Client: An asparagine at the end of one target helix is met by both chains of this antibody Fv. The target is a polyprotein from Peronosporaceae, possibly just one domain of it.

Target sequence: MTPRLHEFKMDAGTAMAKHLNAFDELVVGIQKLGEPVDEARQLVVLLNSLPAEYELISSIIENAKDITLTEVKEKLLKECERL

Starting design: VH: QVQLVESGPGRVKPSQTLSLTCTVSGDSISDYYSTWNWIRQPAGKELEWIGRIYGGGRTRYNPSLKSRVTISVDRSKNEFSLTLNSVTAADTAVYFCGRAYRSNYFDYWGQGTLVTVSS VL: AIQMTQSPSTLSASVGDRVTITCRASQDILQYLAWYQQKPGKAPKLLIYDASTLQSGVPTRFSGSGSGTEFTLTISSLQPDDFASYYCQQYLLHSTFGRGTKVEIK

Computed backbone of the complex, before any changes:
């Protein structure tokens, strides 16, 4: 697994939309190097990247058994508006 | 069928470090949807969740224990481990390892190992 | 931390009785509550998850209900195998357990 995925973190003060775009760009860049990044790995990396104020929504997402990455991104955008 | 087996010393002296290992069979420790948990139960008392490690290596700990706890994986042996520093008599308990899959409730448990903290 | 208040702490019952055990959460935990059965010297066994979903292999006399802050485990007709301790667990955040309910023979 590429060290850049493991180290990916949300910058302080960054809007969630910007963070999600940076995540998508990171994934695309890794895939251009020939390493596929499946949805399960993307989900884990994305949730691990979030600061403490997202811990509750992250736990809710972890408990949602059939949630897609698209739905996760939608929930994170809504949570950012709430915060 | 997933099986979990705890191993480690049954007795630890106060102020020393408690170390336990959970050996997993029937599932990969590296599965992204699984989390690998430590739970303990003092004699006649309630269960206490200690922490978890995710297939990707991220950890989350019980805030009351976080300063003393480390959970790690050994992917080559399909094992995960608990380290609890600076133990006291209050850490005497049966220690369980547990699996959660796409959720944070525990569908598989080890049979538990008693750890006694005493001089 | 989310506290779980479980009641009663001990319950005496006879085979055939309807048994009800309650857990109350200190804050809204949605449906993220599980129930476990534990016999002396054994690991807990999962009975119910997501408040009301029966785990595979668990007898249908066990049922769970509730959401938010108040949850109930019901055994519709107690069997000899059901004399045990029962625990609830919230898993919304940092998993915490109730103190348990011992169901013992009357």
């Amino acid at each position: 697994m590429t060290p850049r995925l493991h180290e990916f973190k949300m910058d302080a003060g960054t809007a969630m939309a910007k963070h999600l775009n940076a995540f998508d760009e990171l994934v695309v860049g890794i895939q251009k190097l020939g390493e596929p990044v499946d949805e399960a790995r993307q989900l884990v990396v994305l949730l691990n990247s979030l600061p403490a104020e997202y811990e509750l929504i992250s736990s809710i997402i972890e408990n949602a058994k059939d949630i897609t990455l698209t739905e996760v991104k939608e929930k994170l955008l809504k949570e950012c508006e709430r915060l | 069928q997933v099986q979990l087996v705890e191993s480690g010393p049954g007795r630890v002296k106060p102020s020393q470090t408690l170390s336990l290992t959970c050996t997993v069979s029937g599932d990969s420790i590296s599965d992204y949807y699984s989390t690998w948990n430590w739970i303990r139960q003092p004699a006649g008392k309630e269960l206490e969740w200690i922490g978890r490690i995710y297939g990707g290596g991220r950890t989350r700990y019980n805030p009351s224990l976080k300063s003393r706890v480390t959970i790690s994986v050994d992917r080559s042996k399909n094992e995960f481990s608990l380290t609890l520093n600076s133990v006291t008599a209050a850490d005497t308990a049966v220690y369980f390892c547990g699996r959660a899959y796409r959720s944070n409730y525990f569908d598989y448990w080890g049979q538990g190992t008693l750890v006694t903290v005493s001089s | 931390a989310i506290q779980m208040t479980q009641s009663p702490s001990t319950l005496s019952a006879s085979v055939g009785d309807r048994v009800t055990i309650t857990c109350r959460a200190s804050q809204d935990i949605l449906q993220y509550l599980a129930w476990y059965q534990q016999k002396p010297g054994k690991a807990p066994k999962l009975l119910i998850y997501d408040a009301s979903t029966l785990q595979s292999g668990v007898p249908t006399r066990f049922s769970g209900s509730g959401s938010g802050t108040e949850f109930t485990l019901t055994i519709s007709s107690l069997q000899p195998d059901d004399f045990a301790s029962y625990y609830c667990q919230q898993y919304l955040l940092h998993s915490t357990f109730g103190r348990g309910t011992k169901v013992e023979i009357k």

What surrounds that asparagine?

Consultant: It is the target's Asn63, flanked by Glu62 and Lys65. VL covers the helix leading up to it, while VH also reaches Ala40 through Asn48 on another helix. Numbering runs sequentially along each chain, not by an antibody scheme. All structures and binding effects here are predictions, not experimental findings.

Client: What happens with VL Tyr49 to Trp? This framework residue only grazes the target's Lys65.

Consultant: Predicted binding is about the same. The larger ring packs against Lys65, and VH Tyr101 and Ser103 gain hydrogen bonds to the target backbone, but these bring no clear benefit. The starting design remains the baseline.

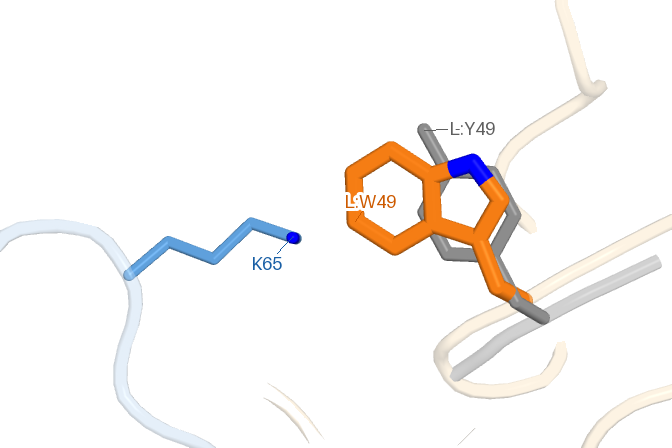
VL Tyr49 to Trp beside target Lys65, with the old side chain in gray, the new one in orange and target residues in blue. Here and below, any dashes link polar atoms that lie close in one sampled model; only those that persist from model to model count as bonds in the text.

Client: And VL Tyr32 to His, in CDR-L1, where the tyrosine lies against the target's Asn63?

Consultant: That is expected to reduce affinity, so Tyr stays. Histidine still packs on Asn63, leaving the contacts no help in explaining it. Perhaps a smaller, more polar ring covers the asparagine less well.

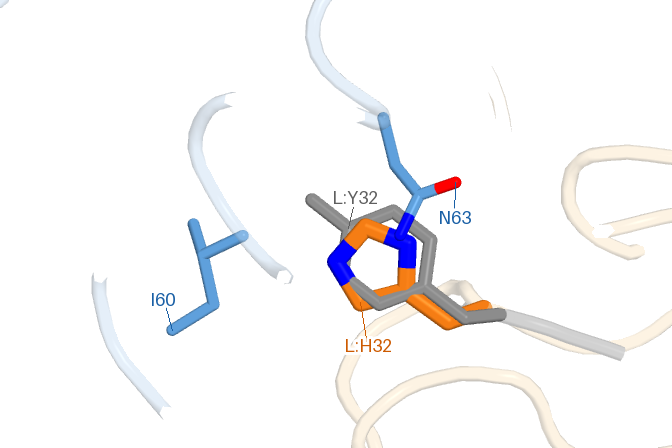
VL Tyr32 to His, with target Ile60 and Asn63.

Client: VH Arg60, in CDR-H2, just brushes the target's Glu55. How does Arg60 to Val fare?

Consultant: It comes out behind in the prediction and is dropped. Valine also makes little contact, while VL Leu93 gains target Leu56 and VL Leu30 loses target Ile60. Removing a positive charge near Glu55 and Glu62 may be the cost.

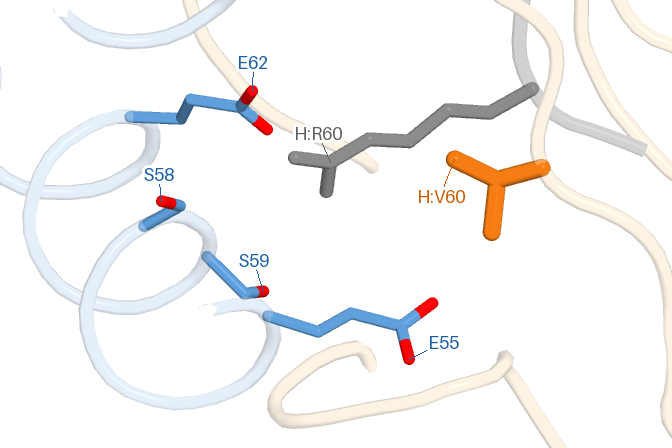
VH Arg60 to Val, with target Glu55, Ser58, Ser59 and Glu62.

Client: VH Tyr54, in the same loop, packs on the target's Glu62 and hydrogen-bonds to it. What about Tyr54 to Phe?

Consultant: The two rank about level, and the baseline is unchanged. Phenylalanine keeps the packing without the hydrogen bond, and a few contacts in CDR-H3 and VL rearrange. The hydroxyl seems dispensable.

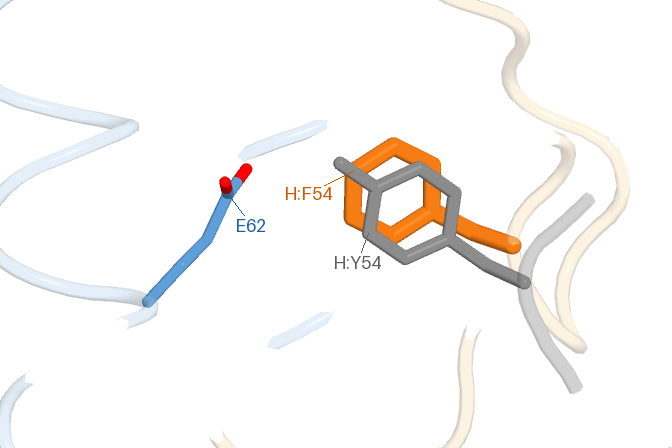
VH Tyr54 to Phe, with target Glu62.

Client: VH Tyr33, in CDR-H1, rests on the target's Ala40. Does Tyr33 to Trp change anything?

Consultant: Expected affinity hardly moves, so Tyr is kept. Tryptophan reaches target Leu43 as well as Ala40, but either ring apparently serves.

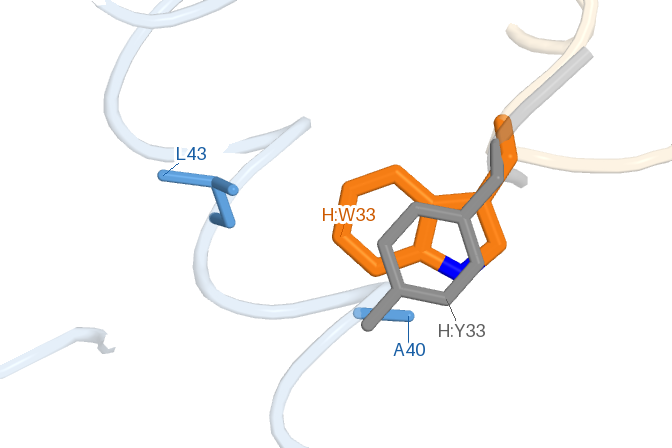
VH Tyr33 to Trp, with target Ala40 and Leu43.

Client: How about VH Gly55 to Pro? That CDR-H2 glycine makes no consistent contact with the target.

Consultant: This design is predicted to bind better and becomes the baseline. Proline packs on the target's Val44. It probably helps by covering a nonpolar side chain, and its ring may also restrain a flexible loop.

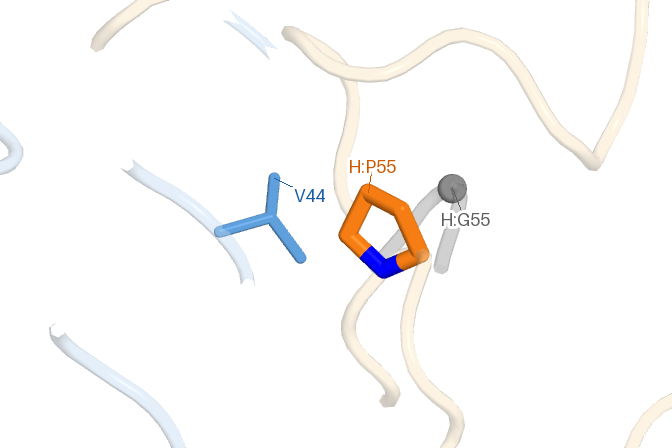
VH Gly55 to Pro, with target Val44.

Client: Next door, VH Gly56 sits at the fringe of the target's His6 and Val44. What does Gly56 to Leu do?

Consultant: It is expected to enhance affinity, and joins Pro55 in the baseline. Leucine packs against His6, Val44, Val45 and Asn48, plausibly filling space between two target helices that glycine leaves empty. VH Arg58 also gains hydrogen bonds to the backbone of target Asn48 and Leu50, though it nears the like-charged Lys9, and VH Tyr32 loses Ala40.

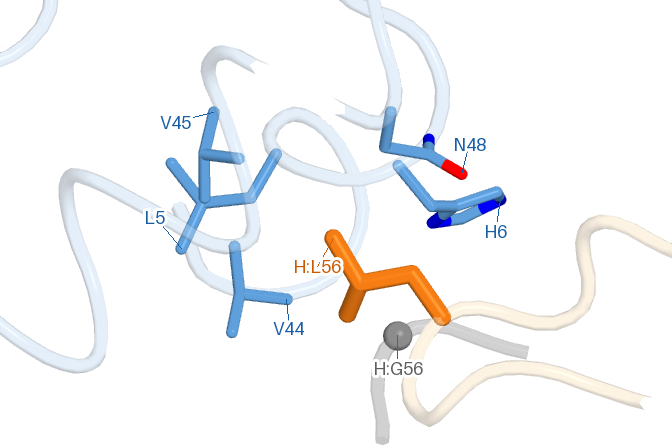
VH Gly56 to Leu, with target Leu5, His6, Val44, Val45 and Asn48.

Client: In CDR-H3, VH Tyr105 hydrogen-bonds to the target's Lys65. What about Tyr105 to Trp?

Consultant: It ranks worse, and Tyr is retained. Tryptophan finds no lasting contact, and the salt bridge from VL Asp50 to Lys65 disappears too. The tyrosine may hold the lysine where the aspartate can pair with it.

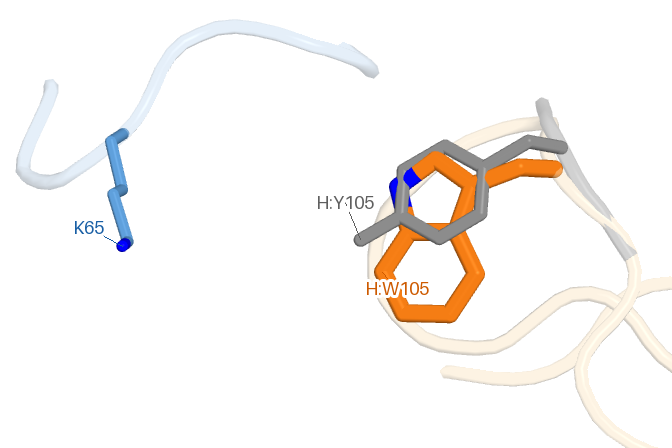
VH Tyr105 to Trp, with target Lys65.

Client: VL Leu92, in CDR-L3, packs on the target's Leu56 and Ile60, and its backbone hydrogen-bonds to Ser59. And Leu92 to Ile?

Consultant: The prediction is essentially a tie, so Leu stays. Isoleucine keeps Ile60 and the backbone bond but loses target Leu56, while VL Tyr32 picks up Ile60. The small shifts may offset each other.

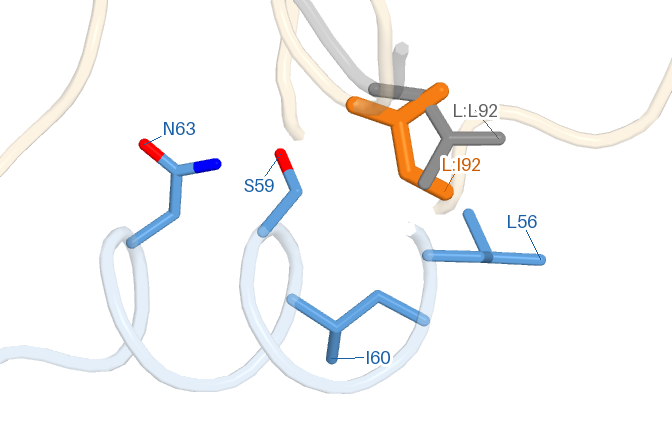
VL Leu92 to Ile, with target Leu56, Ser59, Ile60 and Asn63.

Client: VH Tyr32, in CDR-H1, lies against the target's Arg41 and hydrogen-bonds to it. How does Tyr32 to Asp compare?

Consultant: It comes out ahead in the prediction and is carried forward with Pro55 and Leu56. Aspartate forms a salt bridge with Arg41 and packs on Ala40, Arg41 and Val44. That charge pairing likely outweighs any repulsion from the target's nearby Asp38.

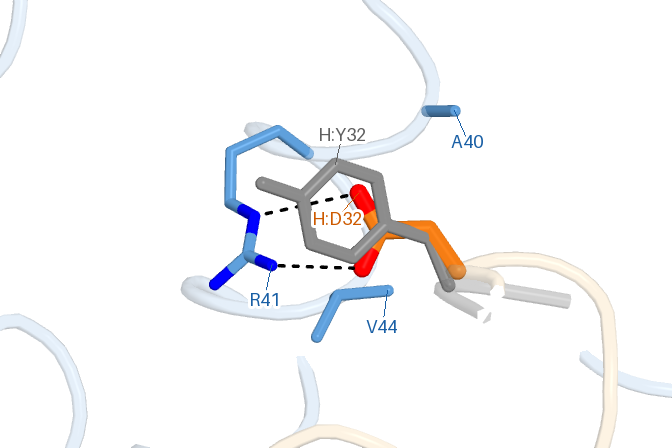
VH Tyr32 to Asp, with target Ala40, Arg41 and Val44.

Client: What about VH Leu56 to Phe? The leucine touches the target's His6, Val44, Val45 and Asn48.

Consultant: That design is predicted to bind worse, so the baseline holds. Phenylalanine keeps the first three contacts but trades Asn48 for Arg41, and VH Arg60 gains a salt bridge to Glu62. A broad, flat ring probably fits this space less well than leucine.

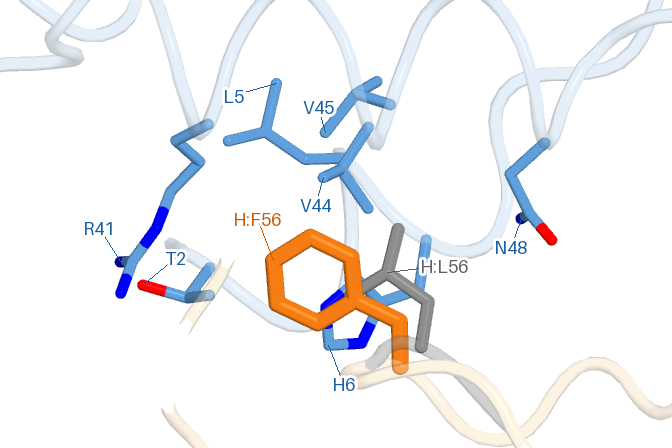
VH Leu56 to Phe, with target Thr2, Leu5, His6, Arg41, Val44, Val45 and Asn48.

Client: And VH Tyr54 to His, with the tyrosine still packed on and hydrogen-bonded to the target's Glu62?

Consultant: It ranks far worse and is discarded. Histidine leaves Glu62 for Val44, VH Asp32 and Pro55 lose Val44, and VH Leu56 loses Val45. New salt bridges from VH Arg52 and Arg60 to Glu62 do not compensate. Since Phe is tolerated on the earlier baseline, the likely loss is a large nonpolar ring against Glu62, which may also position its neighbors.

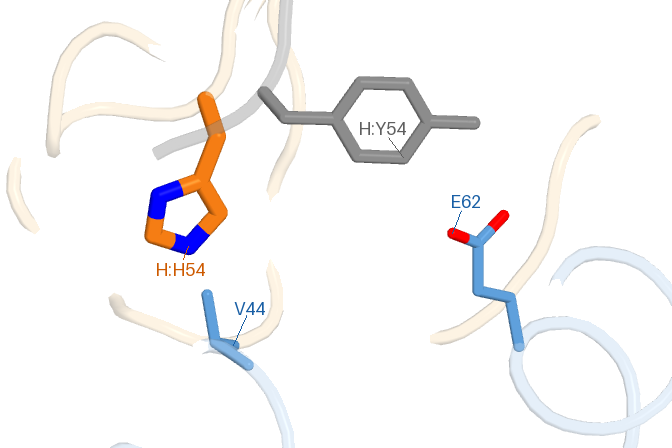
VH Tyr54 to His, with target Val44 and Glu62.

Client: VH Arg58, in CDR-H2, packs on the target's Asn48 and hydrogen-bonds to the backbone of Leu47, Asn48 and Leu50, close to Lys9. What does Arg58 to Thr do?

Consultant: The substitution is expected to reduce affinity, and Arg remains. Threonine makes only a hydrogen bond to Asn48, though VH Arg60 again pairs with Glu62. Arginine's reach to the backbone carbonyls at the helix end appears worth its proximity to Lys9.

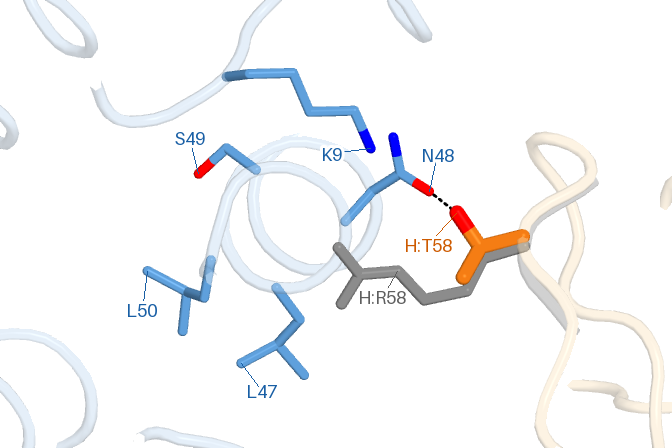
VH Arg58 to Thr, with target Lys9, Leu47, Asn48, Ser49 and Leu50.

Client: How about VH Leu56 to Val, where leucine spans the target's His6, Val44, Val45 and Asn48?

Consultant: It comes out far behind in the prediction, so Leu is kept. Valine no longer reaches Val45, and VH Asp32 and Pro55 both lose Val44. With Gly and Phe also trailing leucine, this spot seems to need a particular length and shape.

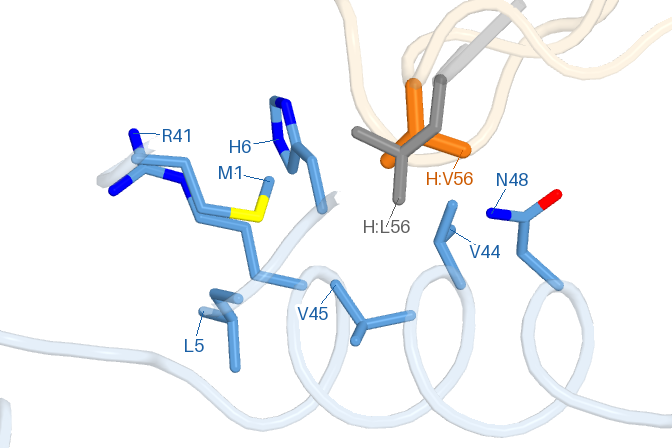
VH Leu56 to Val, with target Met1, Leu5, His6, Arg41, Val44, Val45 and Asn48.

Client: VH Arg102, in CDR-H3, now only skims the target's Glu62, Asn63 and Lys65. What about Arg102 to Val?

Consultant: That design is predicted to bind far worse and is not adopted. Its placement on the target is too uncertain to describe new contacts, and arginine's light contacts do not explain the drop. Arginine might support the loop's shape or complement nearby acidic residues, but that is conjecture.

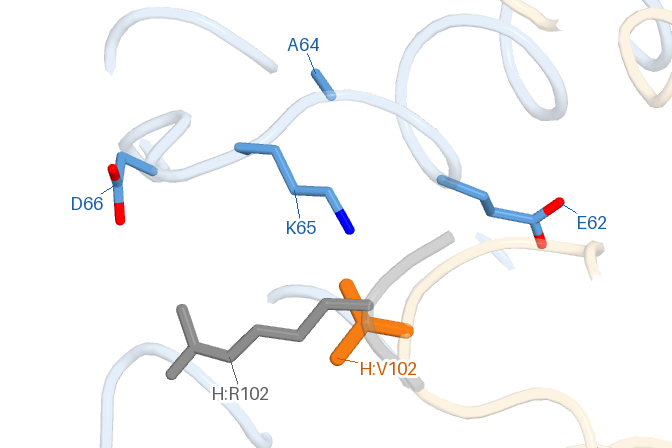
VH Arg102 to Val, with target Glu62, Ala64, Lys65 and Asp66.

Client: Which design ranks best overall?

Consultant: The one from the tenth trial, carrying VH Tyr32 to Asp, Gly55 to Pro and Gly56 to Leu, with VL unchanged. It is predicted to bind far better than the start, and its interface is modelled with confidence.

Final design: VH: QVQLVESGPGRVKPSQTLSLTCTVSGDSISDDYSTWNWIRQPAGKELEWIGRIYPLGRTRYNPSLKSRVTISVDRSKNEFSLTLNSVTAADTAVYFCGRAYRSNYFDYWGQGTLVTVSS VL: AIQMTQSPSTLSASVGDRVTITCRASQDILQYLAWYQQKPGKAPKLLIYDASTLQSGVPTRFSGSGSGTEFTLTISSLQPDDFASYYCQQYLLHSTFGRGTKVEIK

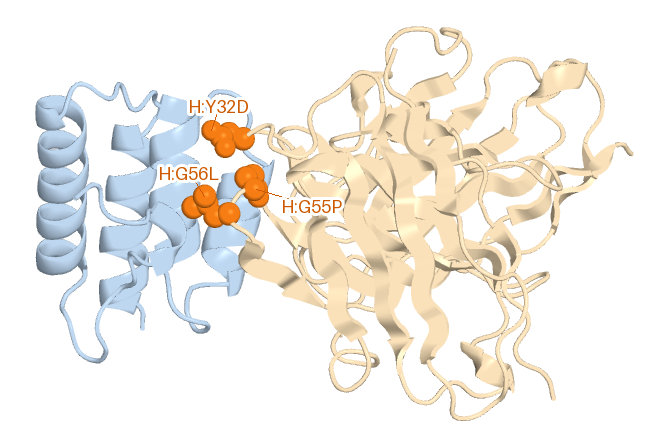
The whole final complex, with the target in pale blue, the binder in pale orange and side chains that differ from the start as orange spheres.

Client: So what does this target want from a binder?

Consultant: The predictions favor nonpolar cover over its Val44 and Val45, from proline at VH 55 and leucine at VH 56, and an aspartate at VH 32 facing its Arg41. They favor Tyr or Phe at VH 54 against its Glu62, Tyr at VL 32 against its Asn63, and VH Tyr105 with VL Asp50 around its Lys65. Leu or Ile suits VL 92, by the target's Ile60. Three VH arginines are worth keeping: Arg58 for the target backbone, Arg60, which finally forms a salt bridge with Glu55, and Arg102, for reasons still unclear.

They disfavor histidine at VH 54 or VL 32, valine or phenylalanine at VH 56, tryptophan at VH 105, and short, uncharged replacements for those arginines. Tryptophan at VH 33 or VL 49 adds contact without a predicted gain.